# Shaping a minibinder against PncC

The target was nicotinamide-nucleotide amidohydrolase PncC.

Target sequence: MDTEVIASAERTLALYRERKMTIATVESCTGGLVAGALTEIPGSSEVVDRGFVTYSNAAKMALVGVSAEVLEAHGAVSRETAEAMARGAQERAGVSAAVAITGVAGPGGGSAAKPVGLVHFAAARSGKTLHREKRFGDLGRAEIRRRSVLEALDLLREIAS

Starting minibinder: MPSALDRLYQEADESLRRFRPEEADEFYQQEFVGDMARLLLRIYRANRGRFSPAERRAMARIRRAAREGAAALMRAFRELLRLAR

This is the structural model for those sequences.
Amino acid sequence: MDTEVIASAERTLALYRERKMTIATVESCTGGLVAGALTEIPGSSEVVDRGFVTYSNAAKMALVGVSAEVLEAHGAVSRETAEAMARGAQERAGVSAAVAITGVAGPGGGSAAKPVGLVHFAAARSGKTLHREKRFGDLGRAEIRRRSVLEALDLLREIAS
Amino acid sequence: MPSALDRLYQEADESLRRFRPEEADEFYQQEFVGDMARLLLRIYRANRGRFSPAERRAMARIRRAAREGAAALMRAFRELLRLAR
Repeated sequence: MDTEVIASAERTLALYRERKMTIATVESCTGGLVAGALTEIPGSSEVVDRGFVTYSNAAKMALVGVSAEVLEAHGAVSRETAEAMARGAQERAGVSAAVAITGVAGPGGGSAAKPVGLVHFAAARSGKTLHREKRFGDLGRAEIRRRSVLEALDLLREIAS
Repeated sequence: MPSALDRLYQEADESLRRFRPEEADEFYQQEFVGDMARLLLRIYRANRGRFSPAERRAMARIRRAAREGAAALMRAFRELLRLAR
């Protein structure tokens, strides 16, 4: 795991410990890498409650309560789905904040509307939802996923501030 | 200036040129099929449902092909675009 990701995870955990806040993750295209980055840091169990990996639409519905209606209207890679994933994860885990990641990491699979490198992020905290849309370009699956981990961690810091 | 309908047909054409079903995993194939089905609805609404019998048959074929997979849907969608020209 690269040093930039480790440093970002350390900053995130330090902020959440200071604020006595807890985290859940719900990941699609990152496949558990955000949770992995956080849990690489010793003592992370004080902050990190759980991670959901919702790689299928059925998993998004079953694990974090994304509605069939949202998925039908917007698809899995959308602002609406990212926000529903984050809210559902926060609610189901009973944590202070949750971060959601859904996107097109490749290889292949892009369309005009949803090209490779399109990733939606959301964070949910009681009474607050944040969203970010990134269009990384076709940087390759590993690099798109790595940048998505960094973005998710930054968004977790933003919603805690 | 292209009409709203022309822009939607251009979006469809670009997506059909970009997407490679044999190179995409099942998740991305399903996402693509859903996106194209939604685009078909936008096309239908943009022309207020005013399509020829041949175009309507092509639209019905697209809806059925969506259950068969991305490649079948793409073939059916190309027929609609051909008829629209």

Every structure and outcome described here was computed, and nothing was measured at the bench.

## Helix 2 and the target loops around A76 and K114

Round 1 made two mutations in the binder's second helix, F27→L and R38→Y. F27 had rested on target A76, while R38 had hydrogen-bonded to the backbone of target E72 and touched A73 and H74, close to the like charge of K114. The modelled interface deteriorated sharply, and the starting design remained the current lead. The variant could not be placed reliably on the target, so there were no new contacts to show which mutation mattered.

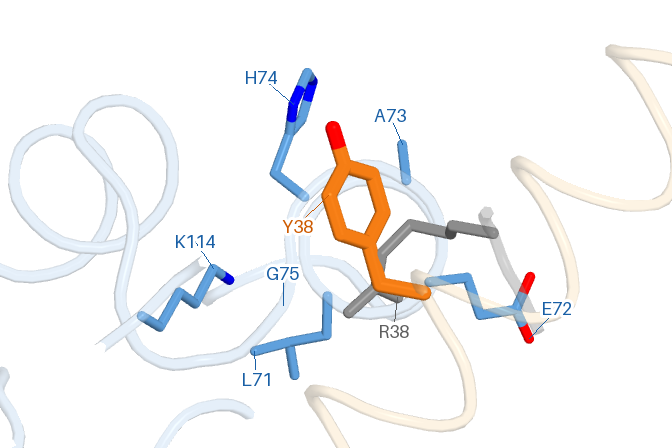
R38→Y beside target E72, A73, H74 and K114, with the old side chain in gray, the new one in orange and target residues in blue. Throughout, dashed lines are the polar contacts of just the one model drawn; the text counts only contacts that most of the models share.

Round 2 tried D35→R alone, replacing a helix 2 aspartate that had formed a salt bridge with target K114. The result was a large deterioration of the modelled interface, with no dependable binding mode. The charge reversal probably turned an attraction to the lysine into a repulsion.

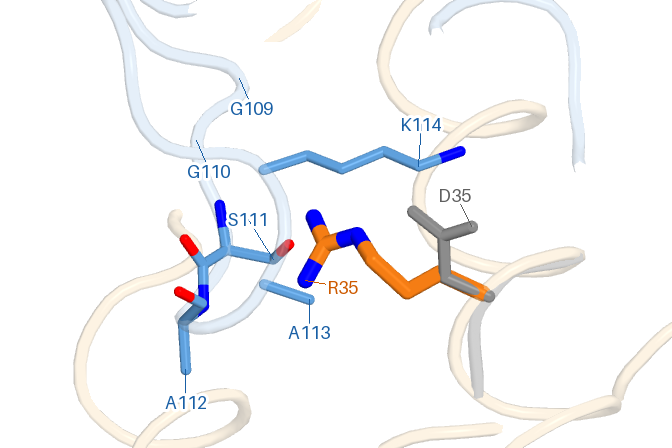
D35→R laid onto the earlier design's pose, near target S111 and K114.

In round 3, E11→F in helix 1 accompanied E31→Y in helix 2. E11 had only grazed target A112 and A113. E31 had nestled against target G75, A76 and V77, hydrogen-bonding to the backbone of the latter two and forming a salt bridge with K114. The modelled interface deteriorated severely, leaving the binder's position uncertain. Loss of the well-connected E31 carboxylate was the likelier cause, although the mutations were not separated.

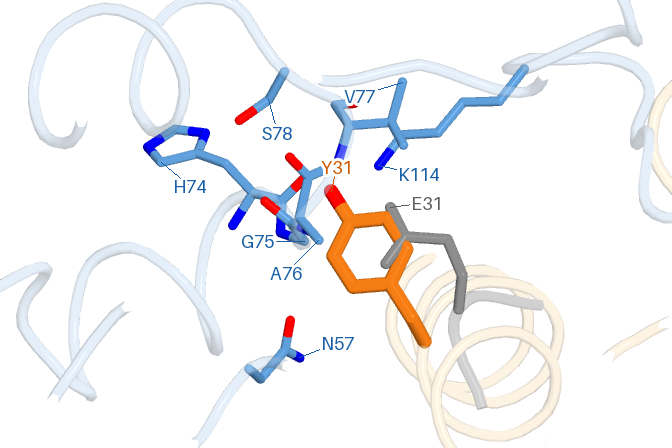
E31→Y laid onto the earlier design's pose, beside target G75, A76, V77 and K114.

Round 4 combined S15→Y in helix 1 with Y28→S in helix 2. S15 had hydrogen-bonded to the backbone of target A112. Y28 had lain across target V104, G106 and G109, with a hydrogen bond to the A105 backbone. Here too the modelled interface deteriorated greatly, and no convincing complex emerged. Added bulk at one site or lost contacts at the other could have been responsible.

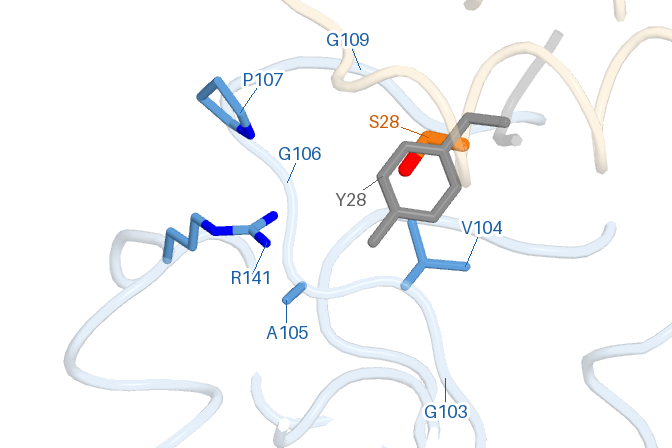
Y28→S facing target V104, A105, G106 and G109.

## In and beyond the contact with the glycine-rich loop

Round 5 introduced E23→I in the loop between the binder's first two helices, where the glutamate had only brushed target P107 and G108. The modelled interface improved, and this variant became the current lead. I23 settled against both residues. Binder R20 and A24 also gained contact with target G108, and R20 formed a backbone-to-backbone hydrogen bond with it, while binder R18 left target A112. A nonpolar side chain probably suited the proline and glycine surface better than a charged one, letting the two loops draw together.

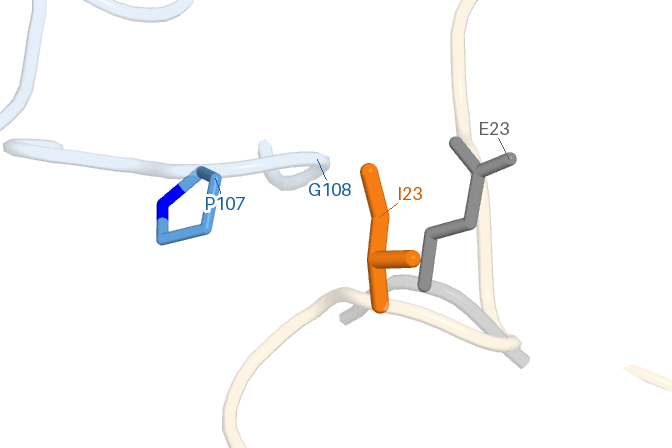
E23→I next to target P107 and G108.

Round 6 tested A72→P in the binder's helix 4, where the alanine had made no lasting contact with the target. The modelled interface was essentially unchanged, and the mutation was not kept. The proline made no lasting contact either, which probably explained the indifference.

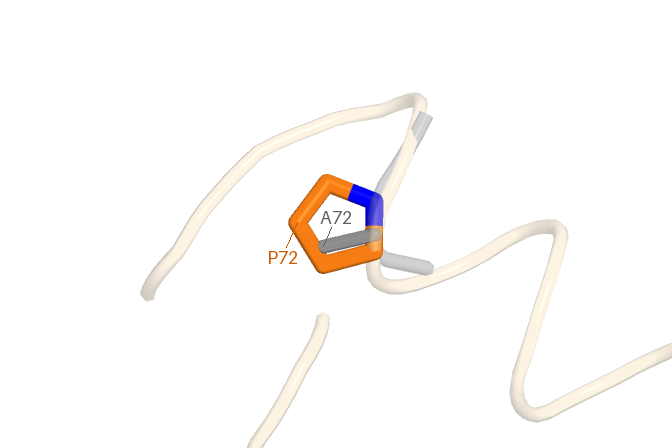
A72→P in the binder, with no target residue close enough to be drawn.

Round 7 paired F19→M in the binder's loop with Y28→D. F19 had leaned on target G109, and Y28 still spanned target V104, G106 and G109 while bonding to the A105 backbone. The modelled interface deteriorated steeply. With no trustworthy placement of the binder, contacts could not explain the result.

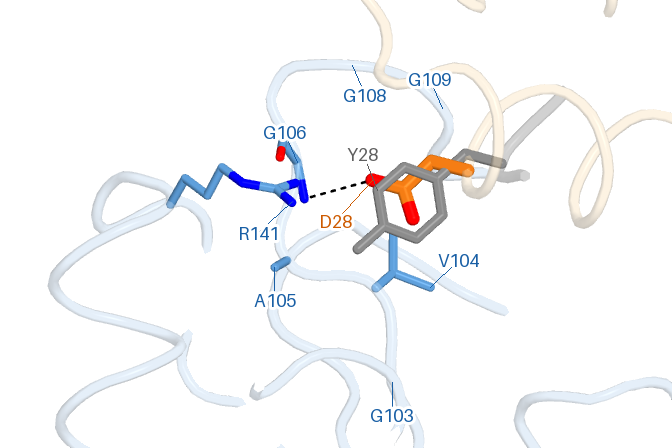
Y28→D near target V104, A105, G108, G109 and R141.

Round 8 put Y28→D together with A72→P, removing the same tyrosine from the target's glycine-rich loop and changing the remote helix 4 alanine. The modelled interface improved, so both mutations joined I23 in the current lead. D28 retained only the contact with target G109, but binder F27 gained target V77, and binder D35 gained a hydrogen bond to target S111. Since A72→P alone had been neutral, the aspartate was the likelier contributor, perhaps by allowing helix 2 to reseat and placing a negative charge near target R141. Round 7 showed, however, that any benefit depended on the accompanying sequence.

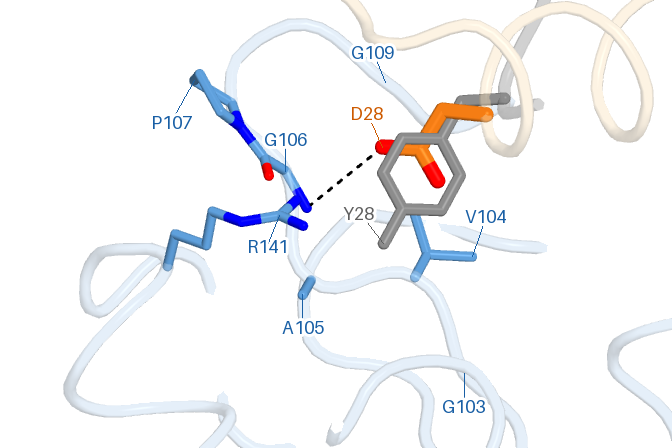
Y28→D with target V104, G106, P107, G109 and R141 around it.

## Contacts around target S111 and V77

Round 9 brought R18→Y in helix 1 and Q30→N in helix 2. R18 had been touching target S111, whereas Q30 had no regular partner. The modelled interface deteriorated. Y18 reached target G110, S111 and P115 and hydrogen-bonded to the V116 backbone, and binder R38 picked up target H74. However, binder E14 lost target A112, and binder R20 lost both its packing and its backbone bond with target G108. The new contacts may have come at the expense of more useful ones.

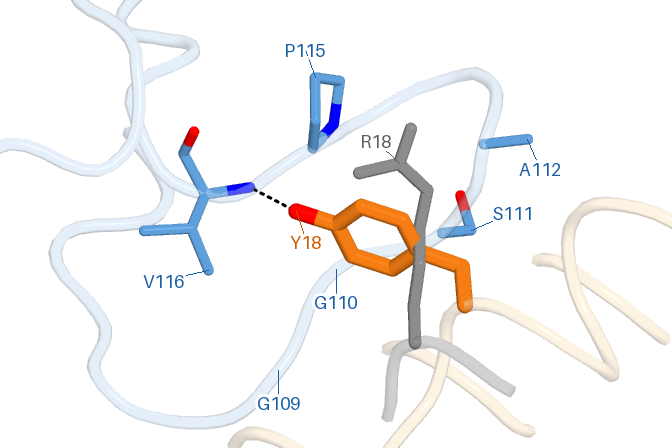
R18→Y among target G110, S111, P115 and V116.

Round 10 shortened a side chain by one methylene with E31→D. The glutamate had contacted target G75, bonded to the backbone of A76 and V77, and paired with K114. Although the charge was preserved, the modelled interface deteriorated. D31 kept only the hydrogen bond to A76, and binder F27 shifted from target A76 and V77 to S56. Aspartate was apparently too short to reach the backbone site and the lysine at once.

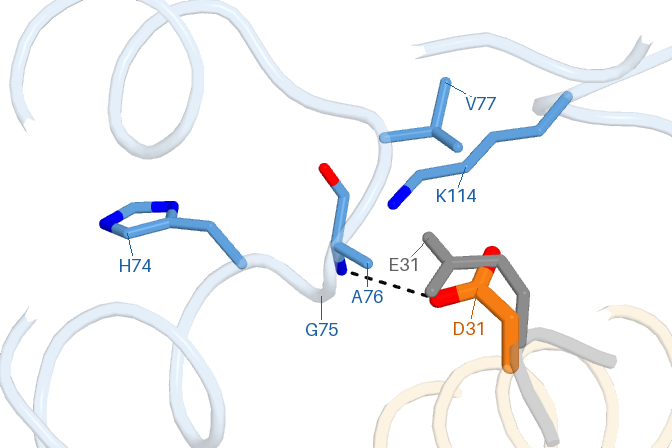
E31→D beside target G75, A76, V77 and K114.

In round 11, S15→M replaced the helix 1 serine that had sat against target S111 and hydrogen-bonded to the A112 backbone. A major deterioration of the modelled interface followed, with no reliable docking. Methionine is larger and lacks a hydroxyl, so this site seemed to call for a small polar residue, a reading also consistent with the tyrosine in round 4.

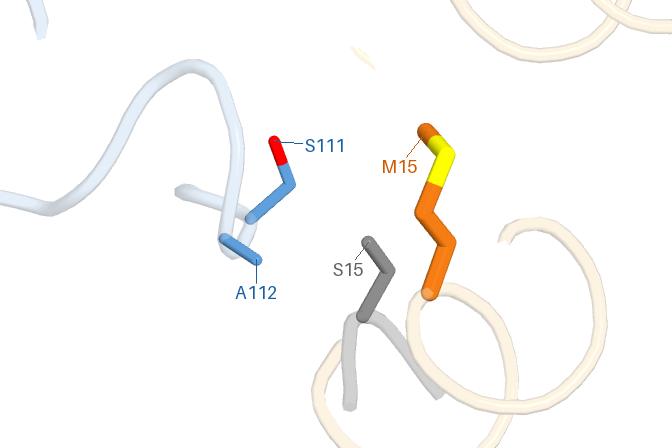
S15→M next to target S111 and A112.

## From target Y55 across to K114

Round 12 made the mutation F27→E in helix 2, where the ring had been contacting target Y55, A76 and V77. The modelled interface held about level, and the current lead was retained. E27 touched only Y55, and binder D25 lost its hydrogen bond to that tyrosine. The ring's broader packing appeared to contribute less than its size suggested.

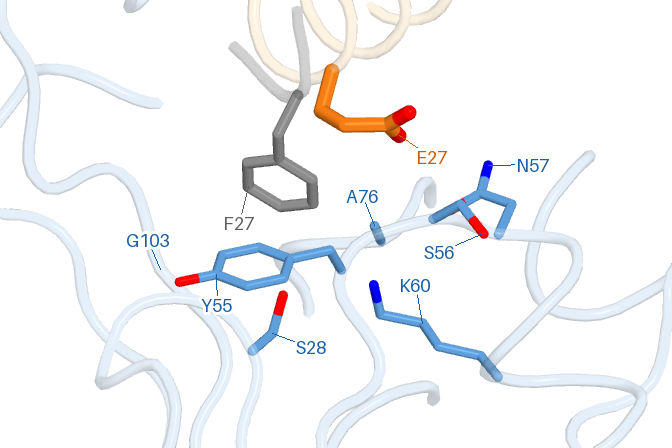
F27→E near target Y55, S56, K60 and A76.

Round 13 combined I23→T with D35→R. I23 had covered target P107 and G108, and D35 had held a hydrogen bond to target S111 and the salt bridge to K114. The modelled interface deteriorated heavily, and the binder had no well-defined position. D35→R had done similar damage alone in round 2 and was probably sufficient here, leaving the threonine's effect unknown.

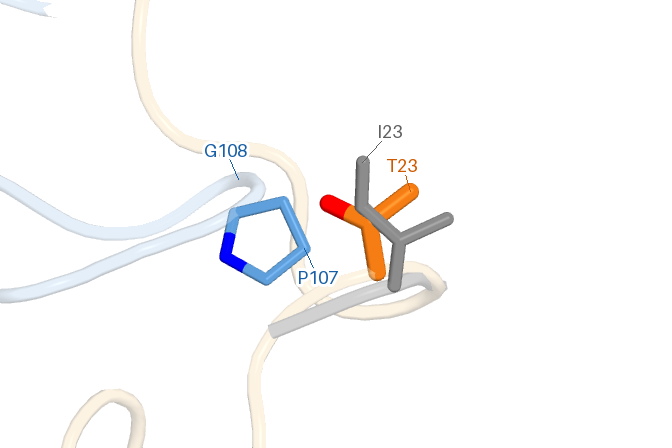
I23→T laid onto the earlier design's pose, beside target P107 and G108.

Round 14 changed two helix 2 neighbours, Q30→N and E31→Q. Q30 had lacked a consistent contact, while E31 had linked the backbone of target A76 and V77 with K114. The modelled interface deteriorated by a wide margin. N30 stayed uninvolved, and Q31 merely skimmed A76 and V77. Binder R20 lost its hold on target G108 and binder D25 its bond to target Y55, although binder D28 and R38 gained contacts with target G108 and H74, respectively. Glutamine has glutamate's length without its charge, so this round and round 10 together suggested that position 31 needed both. Q30→N was never tested alone, however.

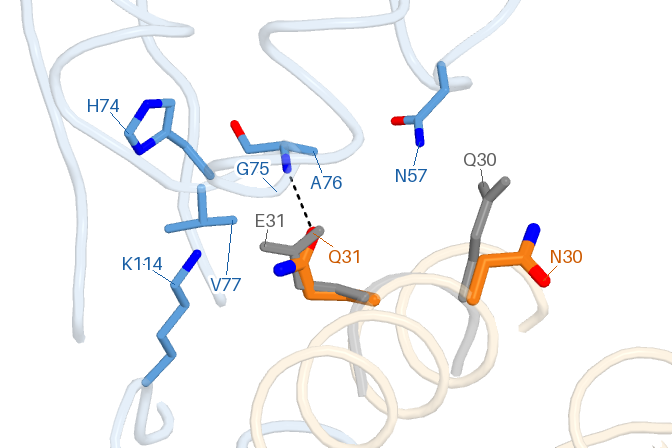
E31→Q and Q30→N, with target G75, A76, V77 and K114.

Round 15 exchanged two phenylalanines through F19→M and F27→M. F19 had rested on target G109, and F27 on target Y55, A76 and V77. The modelled interface improved, and both methionines entered the current lead. M19 kept the G109 contact, M27 lay against Y55 and S56, and binder D25 added packing against Y55. Meanwhile, binder I23 and D28 eased away from target P107 and G109, respectively. Flexible nonpolar side chains may have let the binder settle toward Y55, but neither mutation could be credited separately. F19→M had also been part of round 7, another sign that context mattered.

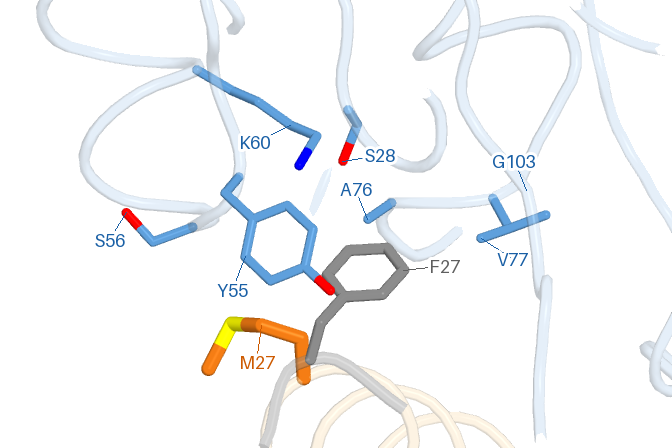
F27→M among target Y55, S56, A76 and V77.

Round 16 applied M27→A, trimming the side chain that had met target Y55 and S56. There was no appreciable change in the modelled interface, and the current lead kept M27. A27 scarcely reached Y55. Binder D25 traded its packing on Y55 for a salt bridge with target R141, and binder I23 regained target P107. These adjustments may have offset the loss, supporting the view that position 27 was tolerant.

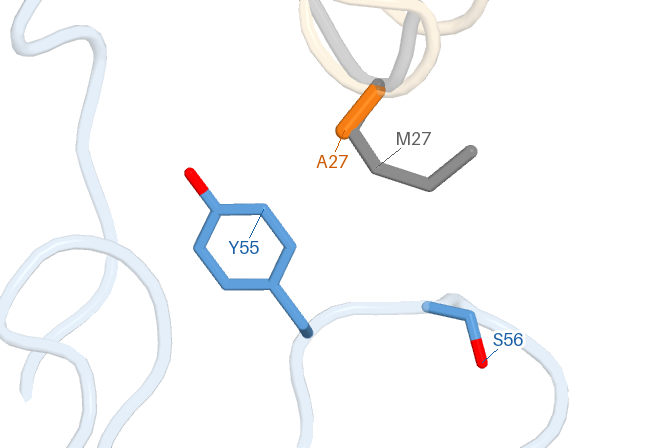
M27→A beside target Y55 and S56.

## Along the target's G103 to S111 stretch

Round 17 reversed a helix 2 charge with D28→K. The aspartate had been in only glancing contact with target G103, V104, A105, G106 and G109. The modelled interface deteriorated drastically, with no credible bound arrangement. A long, positive side chain was probably unwelcome so near target R141, even at a position that had made little direct contact.

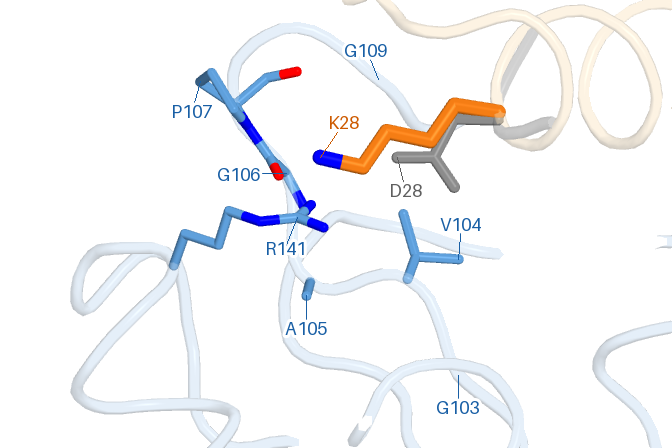
D28→K laid onto the earlier design's pose, near target G103, V104, A105, G106 and R141.

Round 18 introduced I23→L in the loop and F32→L in helix 2. I23 had been touching target G108, and F32 target S111. The modelled interface deteriorated strongly, and the binder could not be positioned with confidence. Both mutations preserved nonpolar character, so shape probably mattered, whether the branching of isoleucine, the flat ring of phenylalanine or both.

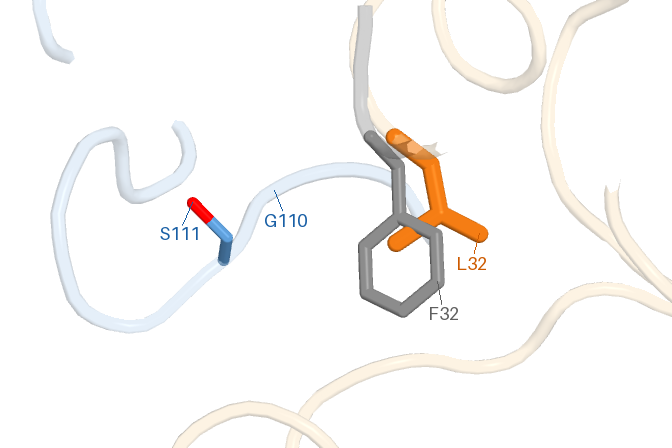
F32→L laid onto the earlier design's pose, next to target G110 and S111.

## The interface as a whole

The best design overall came from round 15 and carried F19→M, E23→I, F27→M, Y28→D and A72→P. Its modelled interface was greatly improved over the start and was predicted with confidence.

Final minibinder: MPSALDRLYQEADESLRRMRPEIADEMDQQEFVGDMARLLLRIYRANRGRFSPAERRAMARIRRAAREGAAPLMRAFRELLRLAR

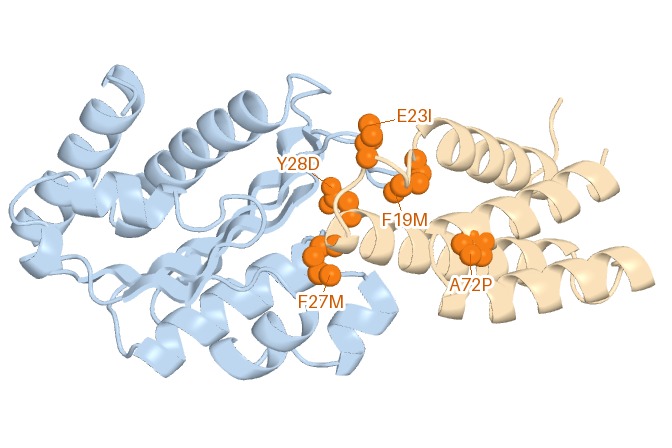
The whole final complex, with the target in pale blue, the binder in pale orange and side chains that differ from the start as orange spheres.

The predictions favored a binder that met the target's loops with precisely placed polar groups. Glutamate at binder position 31 reached both the backbone of target A76 and V77 and the charge of K114. Aspartate at binder position 35 engaged target K114 and S111, and a small serine at binder position 15 bonded to the backbone of target A112.

Around these anchors, the models preferred isoleucine at binder position 23, with the binder's R20 backbone bonded to target G108. The best design also placed M19 on target G109, F32 on target S111, and D25 and M27 on target Y55, while its R38 bonded to the backbone of target E72. Binder position 27 accepted quite different side chains, whereas D28 and M19 were favored only in certain combinations.

The predictions argued against positive charge at binder positions 28 and 35, bulk at 15, a shorter or uncharged residue at 31, and leucines at 23 and 32 together.